Side-chain changes in a nanobody modelled against a DUF1484 family protein

The nanobody covered a largely helical surface of a DUF1484 family protein from Pseudomonadaceae, where hydrophobic side chains lay among acidic and other polar ones. All structures and outcomes here were computed, and none rests on a measured affinity.

Target sequence, possibly one domain of the protein: MNRSIRNLRKTLDAVAANNEAAAVDVMRAIDQLGDELLCQRLLGIVHRLNQDASDLRQARDDVSVVLIKLA

Starting nanobody: QVQLVESGGGLVQPGGSLRLSCAASGFTFSNGGGGWFRQDPGKEREFVAALDWNDGSTAYADSVKGRFTISRDNAKNTLYLQMNNPKPEDTAVYYCARTPSLRTARRTNLVAYWGQGTQVTVSS

Computed backbone of the complex, before any changes:
């Protein structure tokens, strides 16, 4: 297995996990806010962070498929 | 993709039991809340039950207390609703929800993600 490809997969996984953790932190902040407009904006950020994490994990998995085909 | 998928709905007799499941994909439930809501046609979604994923604390609507039990399986990233002794008034579409916390679980406008819904019908 190519070391650069293994490192890429690890990076994609780490950034995905960081995005998911950030989304959780934003959700905790929403729990403490009283400003409805700000809460809705922060929910929008939660959605983007989780979607980005999902996309990063898909890219990680897609790299694995390409590697198998080239092997 | 990021989603919640309910299953286990269907027809149940009064006094029977039914177990709803909600599997999450694209995120984990950890460090937040999960819950169940229900909706009759033409009405707003009604809070049923919520669970804090960290400490397992729960809250229930008065109409279901003592009959329904919310629970979780961390390994399967799945939320459950055990419906014992259902009544005709429990007939509704049931929705799984990801919420910021137990405190905010009663507020539909702060739900982060909704499932597609699963129909529960309590006969006669």
């Amino acid at each position: 297995m190519n070391r650069s490809i293994r490192n890429l997969r690890k990076t994609l996984d780490a950034v995905a996990a960081n995005n998911e953790a950030a989304a959780v932190d934003v959700m905790r902040a929403i729990d403490q806010l009283g400003d409805e407009l700000l809460c809705q904006r922060l929910l929008g950020i939660v959605h983007r962070l989780n979607q980005d994490a999902s996309d990063l994990r898909q890219a990680r998995d897609d790299v694995s498929v390409v590697l198998i085909k080239l092997a | 993709q990021v989603q919640l998928v309910e299953s286990g709905g269907g027809l149940v007799q009064p006094g029977g039991s039914l177990r709803l499941s909600c599997a999450a994909s694209g995120f984990t439930f950890s460090n937040g809340g999960g819950g169940w809501f229900r909706q009759d046609p033409g009405k707003e979604r009604e809070f049923v039950a919520a669970l804090d994923w960290n400490d397992g604390s729960t809250a229930y609507a008065d109409s279901v207390k003592g009959r329904f039990t919310i629970s979780r399986d961390n390994a399967k990233n799945t939320l459950y609703l055990q419906m014992n002794n259902p009544k005709p008034e429990d007939t509704a579409v049931y929705y799984c929800a990801r919420t910021p916390s137990l405190r905010t679980a009663r507020r539909t406008n702060l739900v982060a993600y909704w499932g597609q819904g699963t129909q529960v019908t309590v006969s006669s």

Residues are numbered sequentially along each chain, not by an antibody scheme. At the start, the binder's CDR1 loop met target E20, V24 and R28, while CDR3 reached from target M27 to N50. Each variant carried changes to the binder and was compared with the parent, the best design up to that point.

(1) The first change was G to T at position 26, where the CDR1 glycine grazed target N50 and R57. Computed binding went down. No reliable pose emerged, possibly because a branched residue suited this part of the loop less well than glycine.

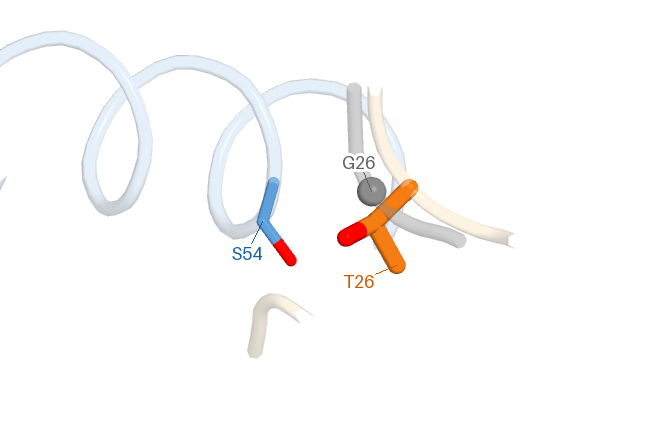
G to T at position 26 near target S54, with the old side chain gray, the new one orange and target residues blue, as in all close-ups. These views use one predicted model apiece and draw its polar contacts as dashes; the discussion ignores those that don't recur across predictions.

(2) R to P at position 103 and L to P at position 110 replaced CDR3 residues that brushed target D31 and rested on target C39, respectively. The variant was less likely to bind, by the model. Its placement was uncertain, and two added prolines may have constrained the loop unfavorably.

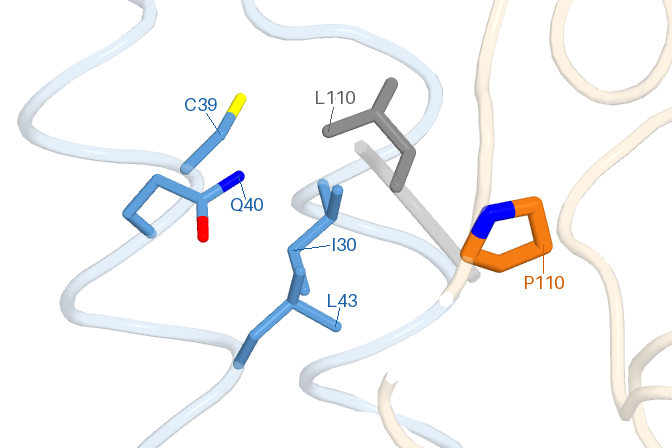
L to P at position 110, laid onto the parent's pose, with target I30, C39, Q40 and L43.

(3) This variant combined N to S at position 31, R to N at 103, T to L at 104 and N to M at 109. Binder N31 had hydrogen-bonded to target R28, R103 and T104 had touched target D31, and N109 had bonded to target E36 and Q40. The calculation disfavored it and settled on no pose. Leucine and methionine side chains cannot hydrogen-bond to those acids, which may have contributed.

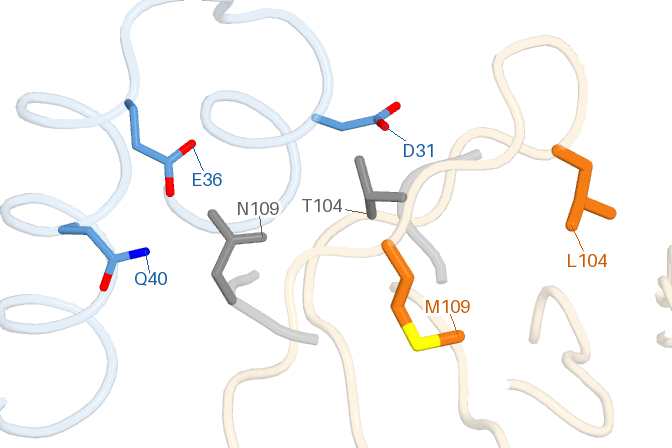
N to M at position 109 and T to L at 104, laid onto the parent's pose, with target D31, E36 and Q40.

(4) The changes were F to A at position 27, P to D at 100, S to P at 101 and Y to I at 113. Binder F27 had skimmed the target, P100 had lain against target M27 and I30, S101 had bonded to target D31, and Y113 had engaged target H47 and N50. Computed binding fell sharply, with no dependable pose. One plausible cause was an acid placed beside both a hydrophobic patch and target D31.

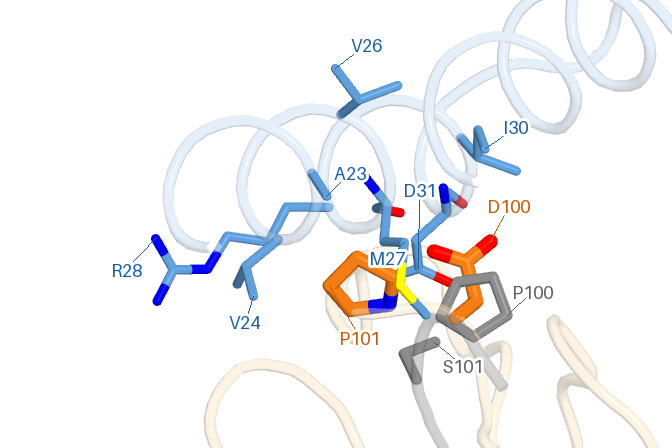
P to D at position 100 and S to P at 101, laid onto the parent's pose, with target residues including M27, I30 and D31.

(5) R to Y at position 106 and T to R at 108 altered residues with no persistent target contact. The modelled interface deteriorated. The pose became uncertain, a result the contacts did not explain.

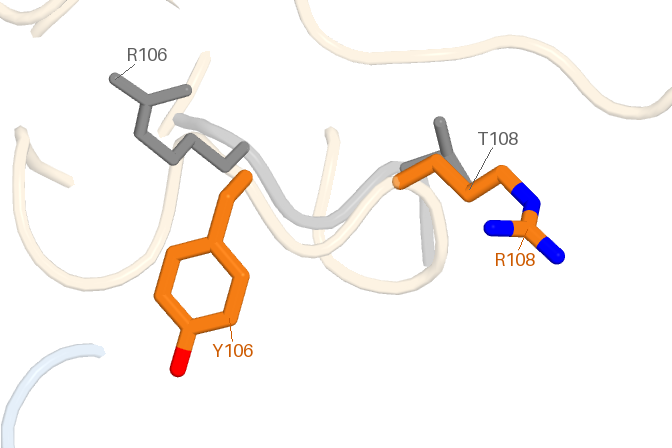
R to Y at position 106 and T to R at 108, with no target residue close enough to draw.

(6) F to Y at position 27, S to G at 30 and T to G at 99 replaced residues in marginal contact, while L to I at 110 replaced the leucine on target C39. The model rated binding less likely and could not place the variant reliably. Two extra glycines may have loosened the loops, although no change was isolated.

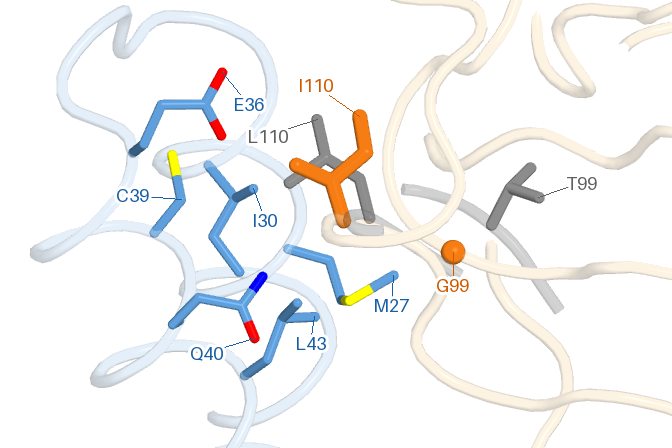
L to I at position 110 and T to G at 99, with target residues including M27, I30 and C39.

(7) P to Q at position 100 and T to S at 104 altered the residues lying against target M27 and I30 and against target D31, respectively. Computed binding declined. No trustworthy pose was found; polar glutamine was probably a poor match for the hydrophobic pair.

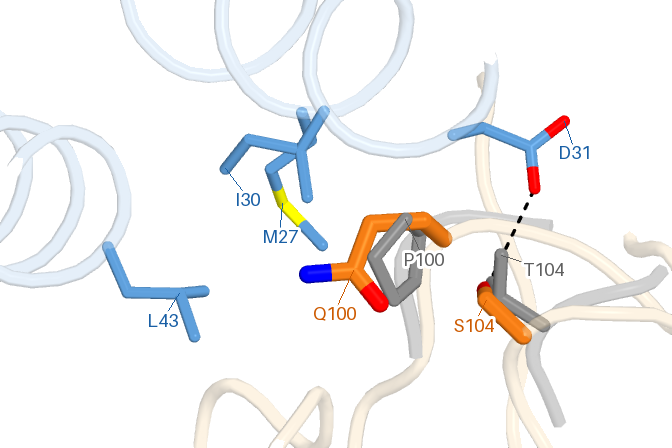
P to Q at position 100 and T to S at 104, with target M27, I30, D31 and L43.

(8) S to G at position 101 removed a side chain from a residue that touched and hydrogen-bonded to target D31. The calculation strongly favored this variant, which became the parent. G101 only brushed that aspartate, but binder P100 now pressed against it and R103 gained a backbone hydrogen bond to it. Binder Q1 gained one to target S54, while binder T28 lost its bonds to target E20 and L110 eased off target C39. Glycine probably let CDR3 settle around the aspartate.

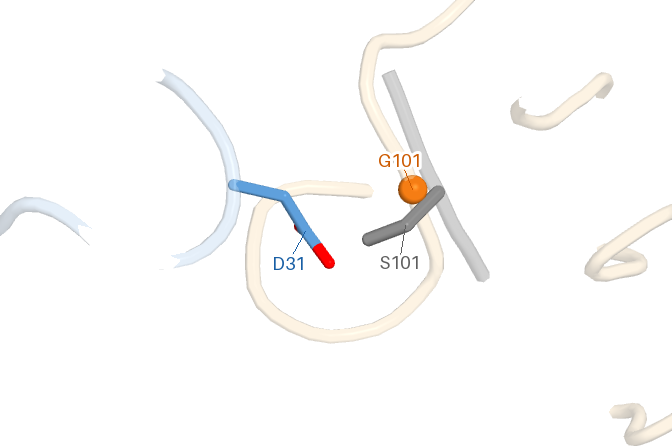
S to G at position 101, beside target D31.

(9) The next variant carried G to S at position 26, G to E at 101, L to F at 102 and R to L at 103. Binder G26 had grazed target E20, and the other three had bordered target D31, with R103 bonded to it. Binding became much less likely, by the model, and the pose was unresolved. Adding an acid and removing a base beside the aspartate may have caused repulsion.

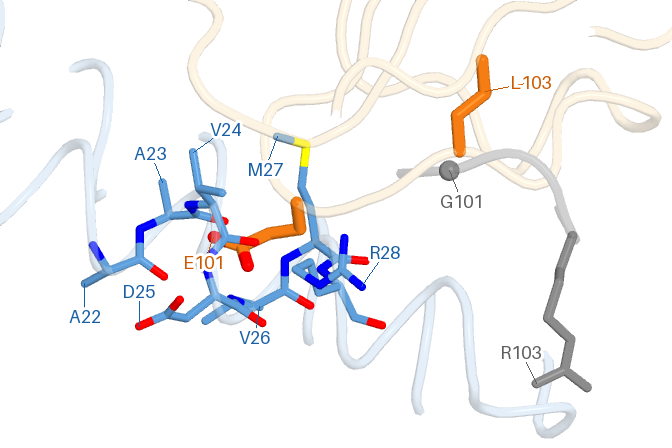
G to E at position 101 and R to L at 103, laid onto the parent's pose, with target residues including V24, M27 and R28.

(10) G to D at position 101 and R to L at 103, both beside target D31, accompanied L to Q at 110 and A to L at 112. L110 had lightly touched target C39, Q40 and L43, and A112 had made a backbone hydrogen bond to target H47. Computed binding dropped steeply. The nanobody adopted a different pose, with D101 and L103 at target N50, Q110 at target E20, and L112 on target V24, M27 and R28. The altered CDR3 apparently no longer fitted its former site.

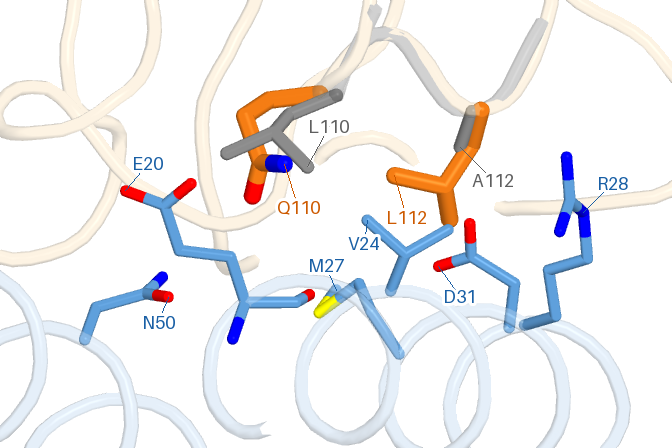
A to L at position 112 and L to Q at 110, with the parent laid onto the new pose and target residues including E20, V24, M27 and R28.

(11) R to K at position 107 exchanged the salt-bridge partner of target E36. Computed binding was essentially unchanged, and the parent was retained. Lysine formed the same bridge, suggesting that either positive side chain could serve.

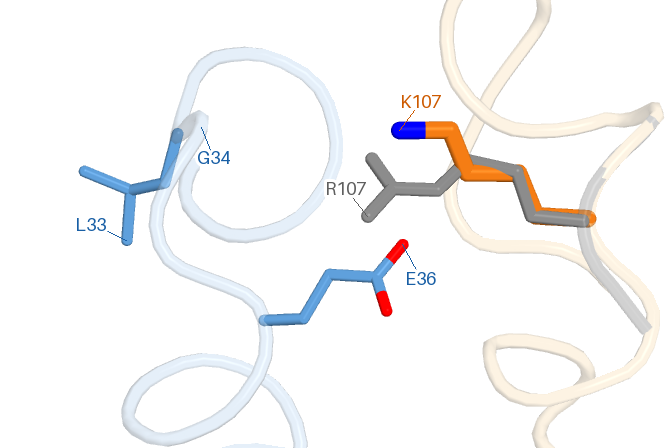
R to K at position 107, with target L33, G34 and E36.

(12) F to Y at position 27 and A to Q at 112 replaced residues that skimmed target E20 and bonded through the backbone to target H47, respectively. The variant was heavily disfavored by the calculation. It had no credible pose, perhaps because glutamine was too large for the space at 112.

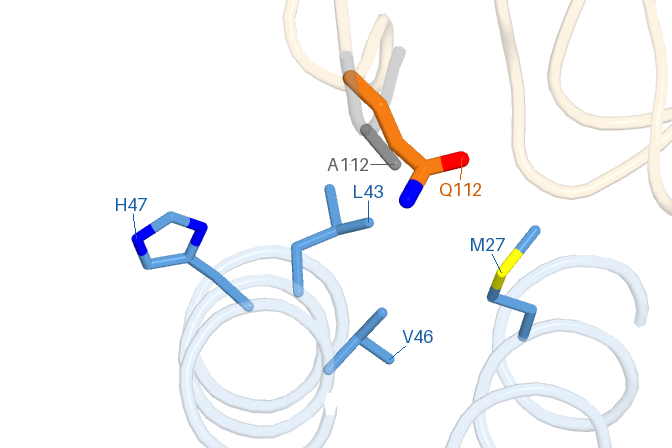
A to Q at position 112, with target M27, L43, V46 and H47.

(13) A to I at position 112 altered the same partner of target H47 alone. The modelled interface worsened. Isoleucine nestled against target M27, L43, V46 and H47, and binder T104 and L110 gained packing. However, the backbone bond to target H47 disappeared, as did contacts from binder Q1, V2 and R98. The added bulk probably shifted the nanobody, costing more than it gained.

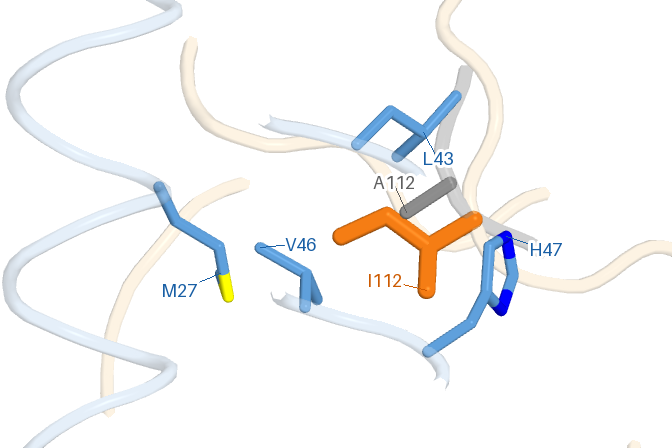
A to I at position 112, with target M27, L43, V46 and H47.

(14) P to A at position 100 and L to F at 110 changed the residue on target M27, I30 and D31 and the one loosely touching target C39, Q40 and L43. Computed binding went up, and both changes were carried forward. Alanine kept the proline's partners, while phenylalanine spread over target I30, G34, D35, E36 and C39. Broader packing or a freer backbone could each have helped.

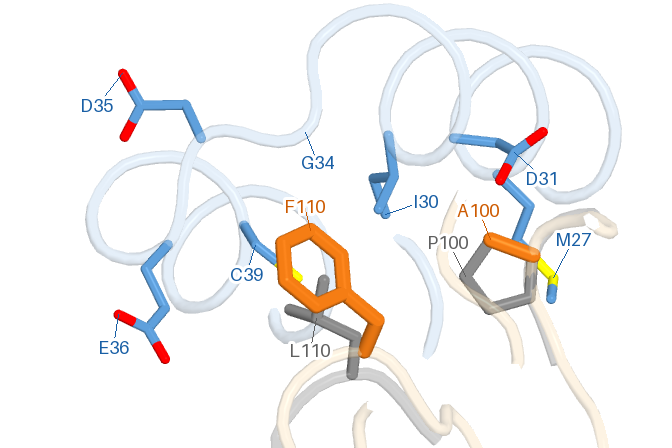
L to F at position 110 and P to A at 100, with target residues including M27, I30, E36 and C39.

(15) This variant made the changes N to G at position 31, T to H at 99, L to P at 102 and F to L at 110. Binder N31 had rested on target V24, T99 and L102 had grazed target M27 and D31, and F110 had made the broad contact just described. It was more likely to bind, by the model, and became the parent. G31, H99 and P102 touched the target only lightly, L110 lay on target C39, and binder N54 lost a hydrogen bond to target R28. The contacts did not explain the gain, which may have reflected loop shape.

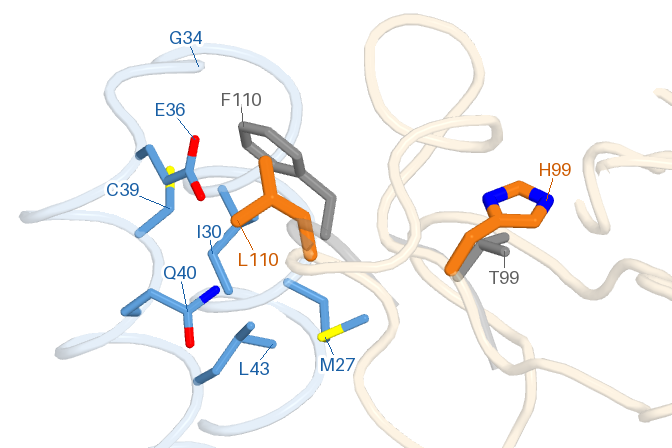
F to L at position 110 and T to H at 99, with target residues including M27, I30 and C39.

(16) G to Y at position 101 and L to Q at 110 replaced the glycine beside target D31 and the leucine on target C39. The modelled interface deteriorated severely, leaving no reliable pose. Crowding at 101 and lost hydrophobic contact at 110 were both plausible causes.

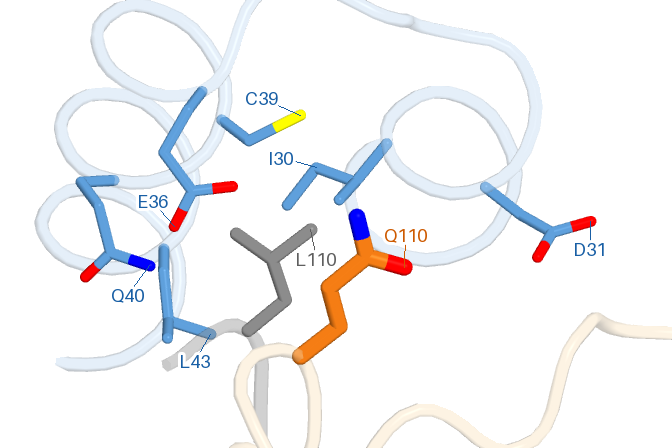
L to Q at position 110, with target residues including I30, C39, Q40 and L43.

(17) The changes were T to S at position 28, R to N at 107, N to E at 109 and Y to F at 113. Binder T28 had brushed target E20 and V24, R107 and N109 had both bonded to target E36, and Y113 had hydrogen-bonded to target N50. The calculation favored the parent. S28 lost contact, N107 merely grazed target E36, and E109 kept only a backbone bond to target Q40. F113 lay against target V46, H47 and N50 without a hydrogen bond. The lost polar interactions probably accounted for the decline.

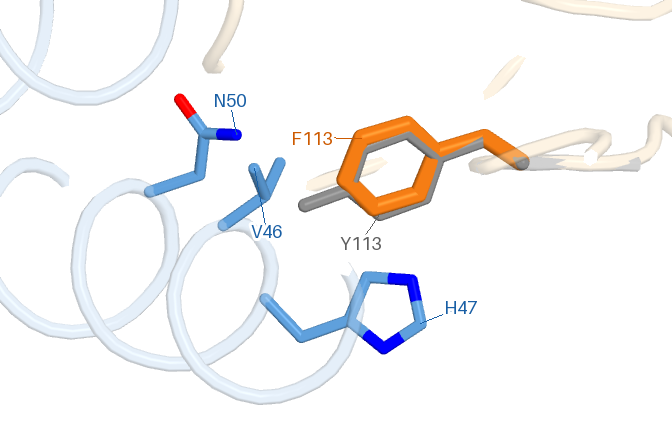
Y to F at position 113, with target V46, H47 and N50.

(18) A to F at position 100, P to L at 102, R to G at 107 and V to A at 111 were combined. A100 had sat on target M27, I30 and D31, R107 had bridged to target E36, and P102 and V111 had made only glancing contacts. Computed binding fell greatly, and the pose was indeterminate. Bulk at 100 and the missing salt bridge may both have contributed.

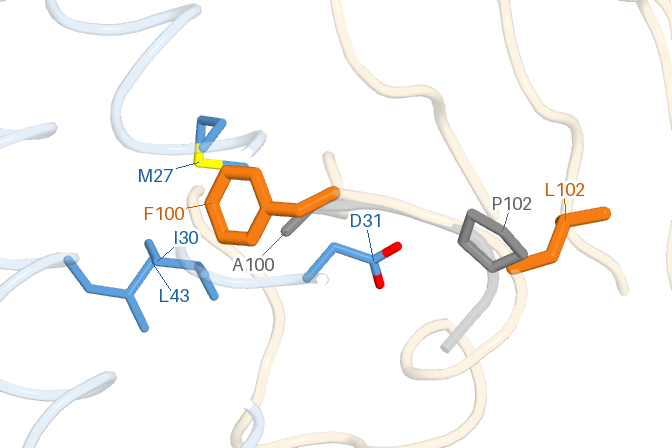
A to F at position 100 and P to L at 102, laid onto the parent's pose, with target M27, I30, D31 and L43.

Variant 15 was the best overall, with a confidently modelled interface and far better predicted binding than the start. It differed from the start by carrying G31, H99, A100, G101 and P102.

Final nanobody: QVQLVESGGGLVQPGGSLRLSCAASGFTFSGGGGGWFRQDPGKEREFVAALDWNDGSTAYADSVKGRFTISRDNAKNTLYLQMNNPKPEDTAVYYCARHAGPRTARRTNLVAYWGQGTQVTVSS

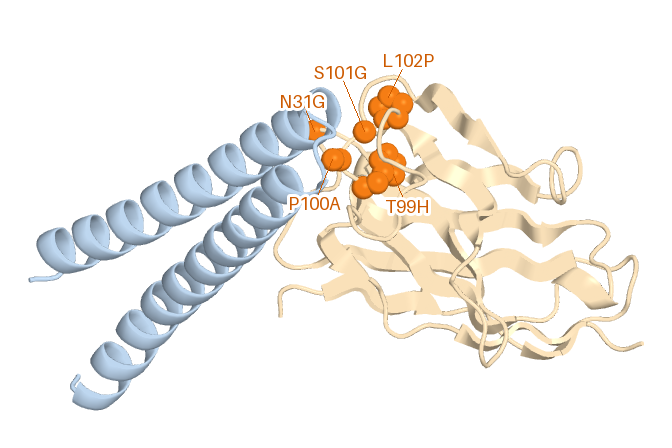
The final complex, with the target pale blue, the binder pale orange and side chains that differ from the start as orange spheres.

On this target, the predictions favored an interface carried mainly by CDR3. They favored a compact nonpolar residue at binder position 100 against target M27 and I30, and glycine at 101, the only gain traced to a single change. Target D31 was then held by hydrogen bonds from binder R103 and T104. Target E36 was best met by arginine or lysine at 107 with asparagine at 109, and target C39 by leucine or phenylalanine at 110. Alanine at 112 and tyrosine at 113 supplied hydrogen bonds to target H47 and N50, with binder V2 and R98 adding packing on target N50 and M27.

The predictions disfavored larger residues at 112, even when they added contacts. Acidic or bulky residues at 100 and 101, glutamine at 110 and loss of the positive charge at 107 also appear best avoided, although each was tested only alongside other changes.